Scientist: How can a small protein grip a surface where exposed hydrophobic side chains lie among hydroxyl groups and charges? Covering the greasy parts risks stripping water from their polar neighbours. That is the problem at this site on a CUB domain of human cubilin.

The target sequence is: CGGIFQAPSGEIHSPNYPSPYRSNTDCSWVIRVDRNHRVLLNFTDFDLEPQDSCIMAYDGLSSTMSRLARTCGREQLANPIVSSGNSLFLRFQSGPSRQNRGFRAQFRQA

The starting minibinder, 82 residues long, is: QKLKFKNSEEAFEYLKKVLPFLSEKILEAIRKKMRKAEAKGESDKQVILASIEAVEDFLEDELSEEEFERFLREIQKIAKRV

Here is the predicted structure of the unmutated complex.
Amino acid sequence: CGGIFQAPSGEIHSPNYPSPYRSNTDCSWVIRVDRNHRVLLNFTDFDLEPQDSCIMAYDGLSSTMSRLARTCGREQLANPIVSSGNSLFLRFQSGPSRQNRGFRAQFRQA
Amino acid sequence: QKLKFKNSEEAFEYLKKVLPFLSEKILEAIRKKMRKAEAKGESDKQVILASIEAVEDFLEDELSEEEFERFLREIQKIAKRV
């Protein structure tokens, strides 16, 4: 699960979406758009098990960059998420739960 | 076709073969990041993706945009197969 997207727009989702994601999954997406543009990431569906499964977004190509957002279940989702440069790193970690459908998000360059 | 690596060192040697355009300085940085990810118990896919973090430090100064795009395409190919 996960992937590297080098495109002006696209869609990403949790594994099996809209079916429930598997327990104990760790997925990463690298999104890179054209230079001199930003990545705008908009979550269109979000159903994570509270305190068990988390999404983290980072302003760059890796989790060592500034974190733009982190949410675990019921916390308010920062939406849309906007990078400062032309890349954004997204990570999804699931715990033992097996009943939530996960997430769907769309990205585009801006 | 799926790839299996015994450890980060085997994975690194595979990366080195498909990334001949990278300098030894960059390759060593990749090796170190992959070892660190392995030591933290990261999955094979995450160990492969750790190479991206290593290369980021060399953008603009040591790698052209075209070389970096080529690097990302090769990493994606490997990550899909792991």

Colleague: The binder lays its third and fourth helices against the target's strands and loops. All structures and binding effects here are computed, not measured. Each trial makes one mutation in the parent sequence, the best binder so far, and is compared with it.

Scientist: What is the verdict on Lys33→Glu, in helix 2?

Colleague: Neutral, by prediction, so it is not kept. Neither side chain makes lasting contact with the target, which may be why reversing the charge matters so little.

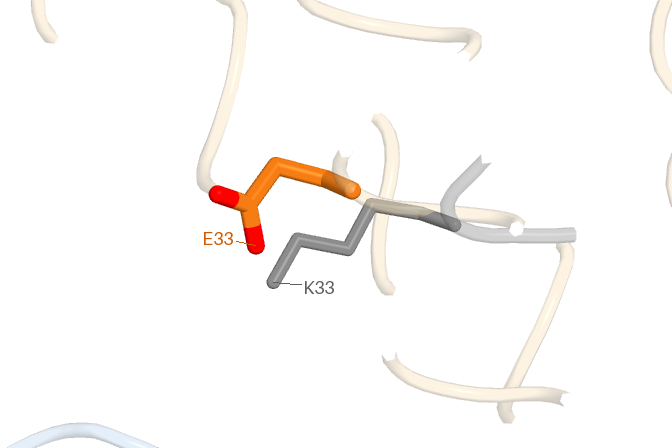
Lys33→Glu, with the old side chain gray and the new one orange; target residues, blue in close-ups, are too distant to appear here. These views use one predicted model apiece and draw its polar contacts as dashes; some don't hold up in repeat predictions, and the text doesn't count them.

Scientist: Does Gln76→Met, in helix 4, favour or disfavour binding?

Colleague: It strongly favours predicted binding and joins the parent sequence. Glutamine rests against target Ile4 and hydrogen-bonds to its backbone. Methionine gives up that bond but covers both target Gly3 and Ile4, suggesting that this patch suits a flexible, nonpolar side chain. The binder also shifts, bringing its Lys45 against target Asp26 and its Gln46 to target Ser63 and Arg91, so the gain may not be purely local.

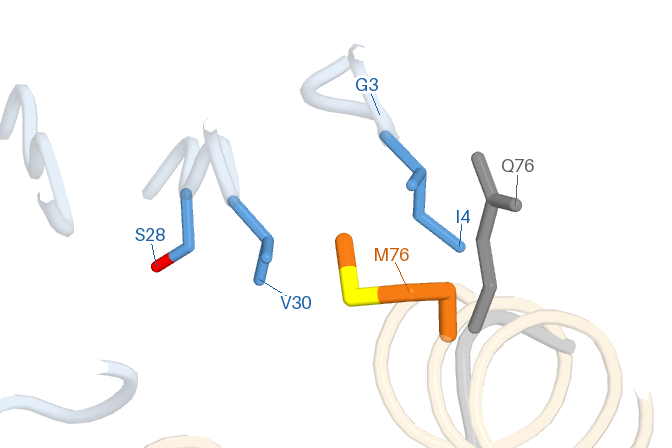
Gln76→Met, with the old binder laid onto the new pose, beside target Gly3, Ile4, Ser28 and Val30.

Scientist: Does Leu72→Met, a turn earlier, aid or compromise recognition?

Colleague: Predicted recognition is severely compromised, and leucine stays. It only grazes target Ile4, Gln6 and Arg32, yet with methionine the binder cannot be placed reliably. Such light contacts don't explain the loss; perhaps branched leucine helps seat the helix.

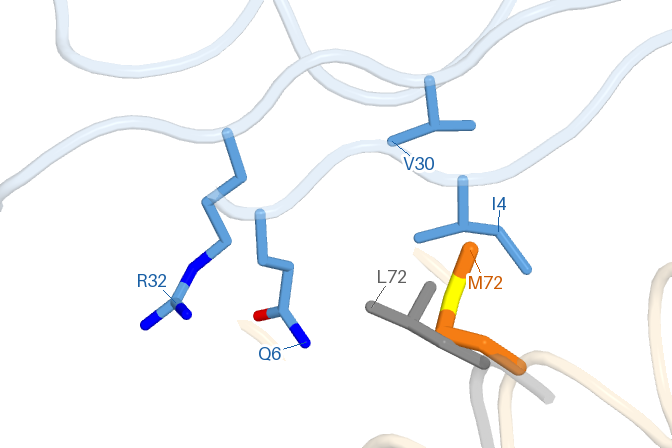
Leu72→Met beside target Ile4, Gln6, Val30 and Arg32.

Scientist: How does Glu42→Ser, in the loop before helix 3, alter recognition?

Colleague: Modelled recognition worsens greatly, so glutamate remains. It hydrogen-bonds to target Ser63, whereas serine finds no steady partner. Lost reach may matter, as may lost negative charge near target Arg91.

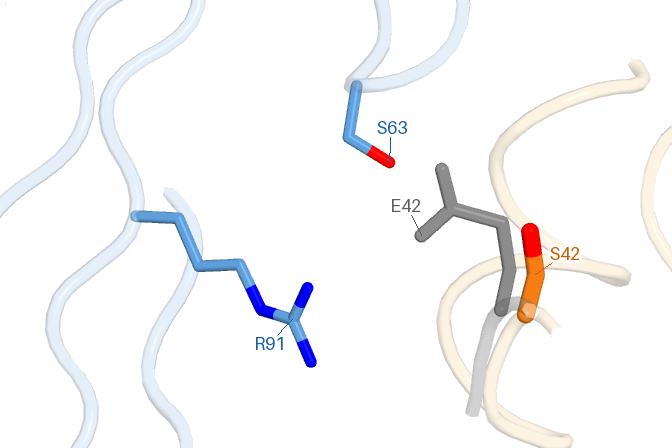
Glu42→Ser beside target Ser63 and Arg91.

Scientist: Would Asp44→Arg, in helix 3, mature affinity or erode it?

Colleague: It matures predicted affinity and is carried forward. Neither residue consistently touches the target, so direct contacts offer no explanation.

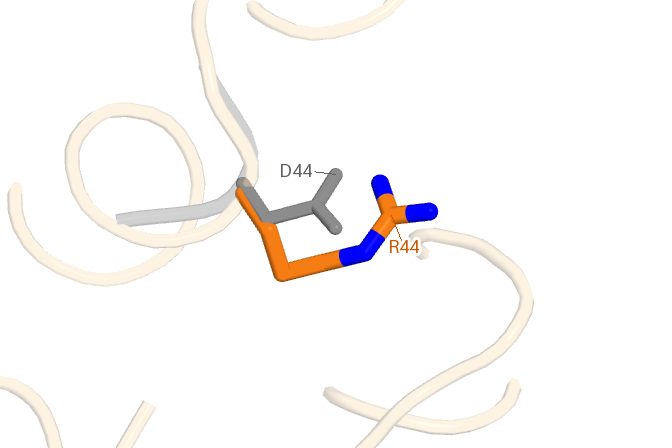
Asp44→Arg, with no target residue near enough to draw.

Scientist: What would you expect from Glu69→Asp, in helix 4?

Colleague: Expect weaker binding, so the parent sequence stands. Glutamate lies against target Gln6; aspartate, one carbon shorter, hydrogen-bonds to it and forms a salt bridge with target Arg32. New polar bonds need not be a net gain, since they replace bonds to water. Aspartate also suits helices less well, which could contribute.

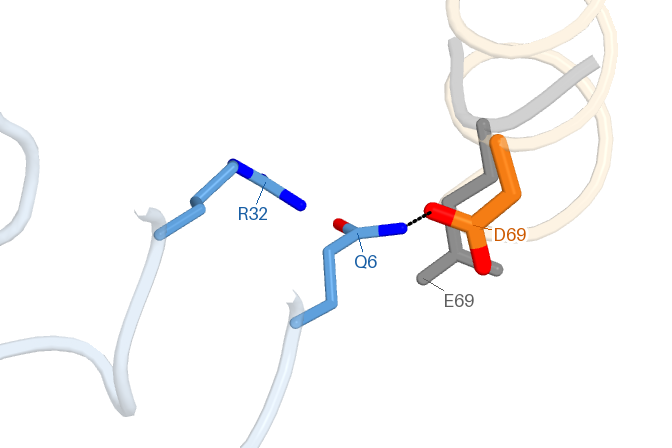
Glu69→Asp beside target Gln6 and Arg32.

Scientist: Your verdict on Ala50→Val, in helix 3?

Colleague: Neutral in the predictions, and alanine stays. It brushes target Ser62 and Thr64, while the larger valine settles against Thr64. Other contacts come and go, apparently without net benefit.

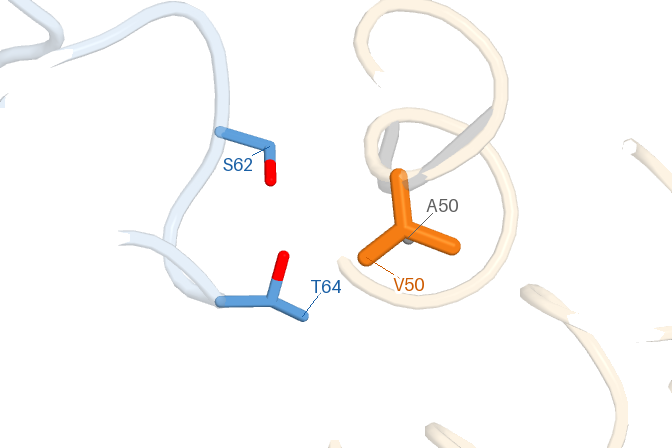
Ala50→Val beside target Ser62 and Thr64.

Scientist: Is binding favoured or disfavoured by Gln46→Tyr, in the same helix?

Colleague: Predicted binding is disfavoured, so glutamine is retained. It hydrogen-bonds to target Ser28 and Ser63 while leaning on Phe89 and Arg91. Tyrosine preserves that packing and bonds to target Asp26, Ser28 and Arg91, but loses Ser63. The rigid ring may fit this largely polar space less comfortably than the amide.

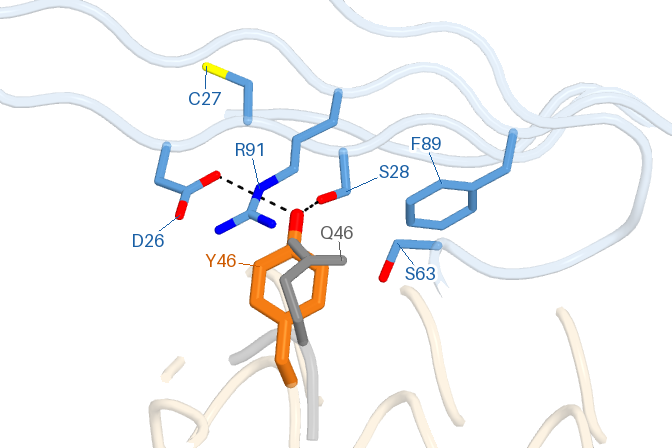
Gln46→Tyr among target Asp26, Ser28, Ser63, Phe89 and Arg91.

Scientist: Does Glu65→Asp, in helix 4, compromise recognition or improve it?

Colleague: Computed recognition is badly compromised, and the mutation is dropped. Glutamate forms a salt bridge with target Arg32; with aspartate, no dependable binding arrangement emerges. The charge is the same, so length or helix preference probably matters.

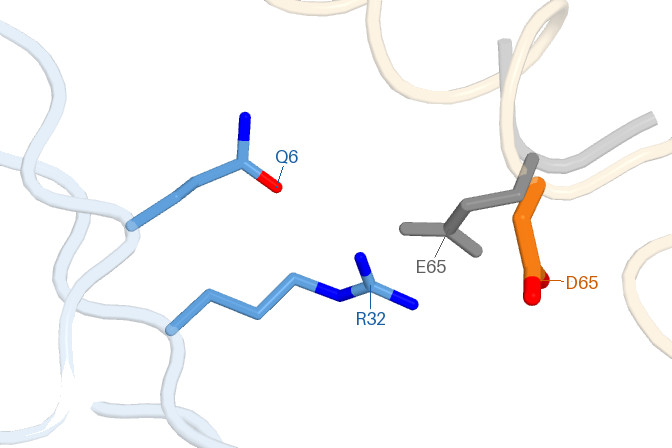
Glu65→Asp beside target Gln6 and Arg32.

Scientist: How does Glu56→Tyr, in helix 3, change the way the binder recognises cubilin?

Colleague: Recognition is predicted to improve, and tyrosine enters the parent sequence. Both side chains sit against target Leu61, but an aromatic ring is plausibly a better neighbour for leucine than a charged group. Binder Leu72 also gains contact with target Ile4.

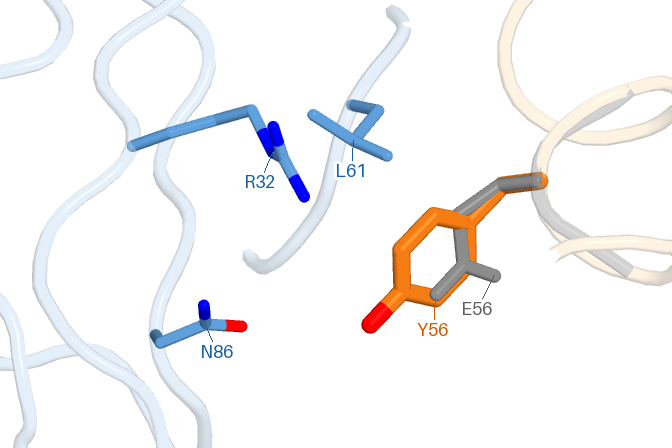
Glu56→Tyr beside target Arg32, Leu61 and Asn86.

Scientist: Would Glu53→Ser, a turn earlier, mature or erode affinity?

Colleague: It erodes predicted affinity, so glutamate stays. The long side chain lies along target Leu61 and Met65 and hydrogen-bonds to the Leu61 backbone. Serine offers only a hydrogen bond to target Ser62, seemingly too little to replace them.

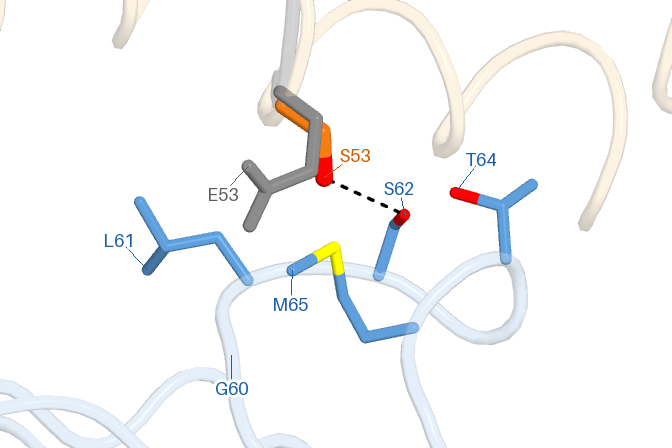
Glu53→Ser beside target Gly60, Leu61, Ser62, Thr64 and Met65.

Scientist: What should I expect with Arg73→Trp, in helix 4?

Colleague: Expect roughly unchanged binding, leaving the parent sequence as it is. Both residues merely skim target Ile4. A large hydrophobic ring presumably adds little unless it is positioned to cover something.

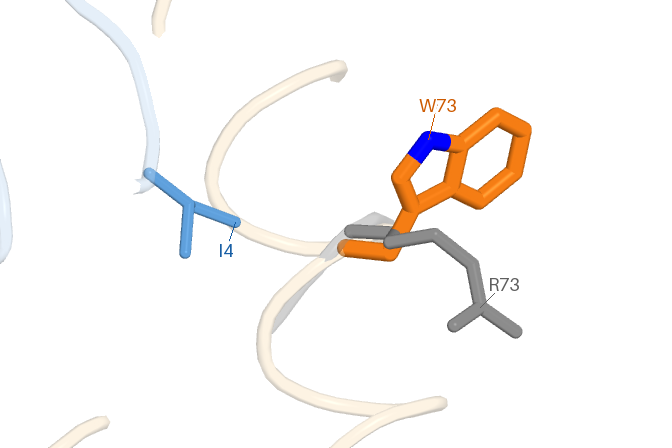
Arg73→Trp beside target Ile4.

Scientist: And the verdict on Lys45→Tyr, in helix 3?

Colleague: Highly detrimental to predicted binding, so lysine remains. It rests on target Asp26. Tyrosine instead meets target Cys1, Gly2 and Ser28, with hydrogen bonds to the backbone of Gly3 and Ser28. The binder shifts: its Gln46 loses target Ser63 and Phe89, and its Glu42 approaches the likewise negative target Asp26. That rearrangement may cost more than the new contacts supply.

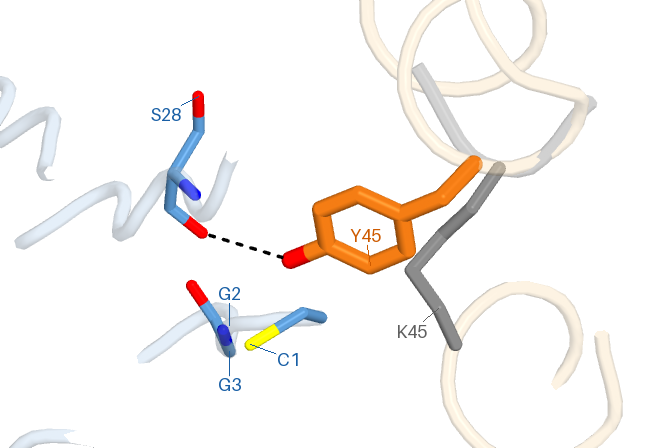
Lys45→Tyr, with the old binder laid onto the new pose, beside target Cys1, Gly2, Gly3 and Ser28.

Scientist: Does Arg44→Ile, next door, favour or disfavour binding?

Colleague: It is predicted to do neither, and arginine stays. Neither side chain holds a target contact. Since isoleucine serves about as well, the earlier gain may reflect removing aspartate more than adding positive charge. Binder Glu42 also loses its bond to target Ser63 without evident cost, so that bond alone is unlikely to explain its importance.

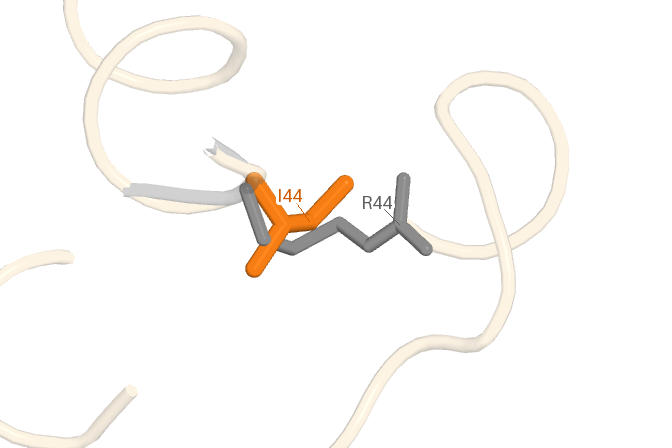
Arg44→Ile, with no target residue near enough to draw.

Scientist: Is recognition helped or compromised by Gln46→Asn, also in helix 3?

Colleague: It is heavily compromised in the prediction, so glutamine stays. The shorter amide hydrogen-bonds to target Ser63 and Arg91 and touches Thr64, but no longer reaches Ser28 or Phe89. Binder Leu49 loses target Phe89 too. Tyrosine and asparagine each miss one of the two target serines, suggesting that glutamine's advantage lies in spanning both.

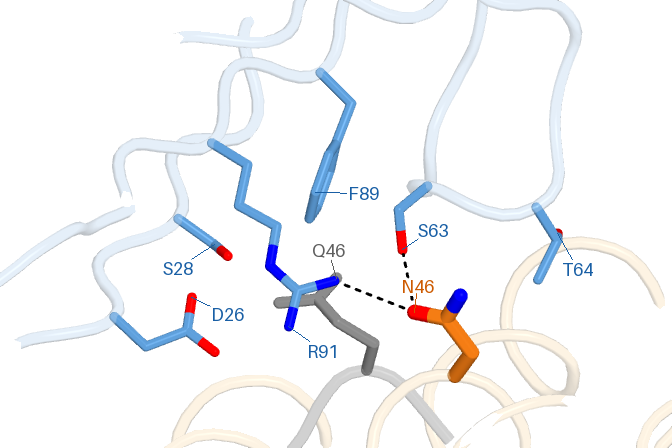
Gln46→Asn among target Asp26, Ser28, Ser63, Thr64, Phe89 and Arg91.

Scientist: Which design comes out best overall?

Colleague: The one carrying Gln76→Met, Asp44→Arg and Glu56→Tyr. It is predicted to bind far better than the start, with a confidently modelled interface.

Its sequence is: QKLKFKNSEEAFEYLKKVLPFLSEKILEAIRKKMRKAEAKGESRKQVILASIEAVYDFLEDELSEEEFERFLREIMKIAKRV

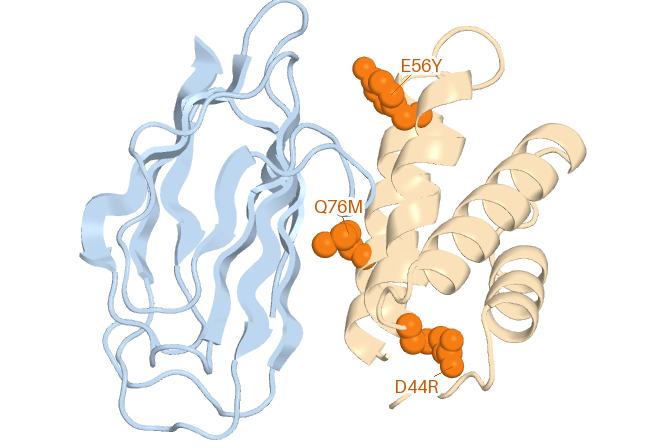
The final complex, with the target pale blue, the binder pale orange and the side chains that differ from the start as orange spheres.

Scientist: So what does this target want from a binder?

Colleague: The predictions favour nonpolar cover for two patches: binder Met76 and Leu72 over target Ile4, and binder Tyr56 and Ile52 against target Leu61. Around them, they favour polar side chains with enough reach. Binder Gln46 spans target Ser28 and Ser63, binder Glu53 reaches the target's Leu61 backbone, and binder Glu65 and Glu60 pair with target Arg32 and Arg35, respectively.

In the binder, they argue against shortening Glu42, Gln46, Glu53, Glu65 or Glu69, placing tyrosine at 45 or 46, exchanging Leu72 for methionine, or leaving aspartate at 44. Extra bulk at the lightly touching positions 50 and 73 brings no clear predicted gain. What they favour is a side chain whose length and chemistry suit its patch while leaving its neighbours well seated.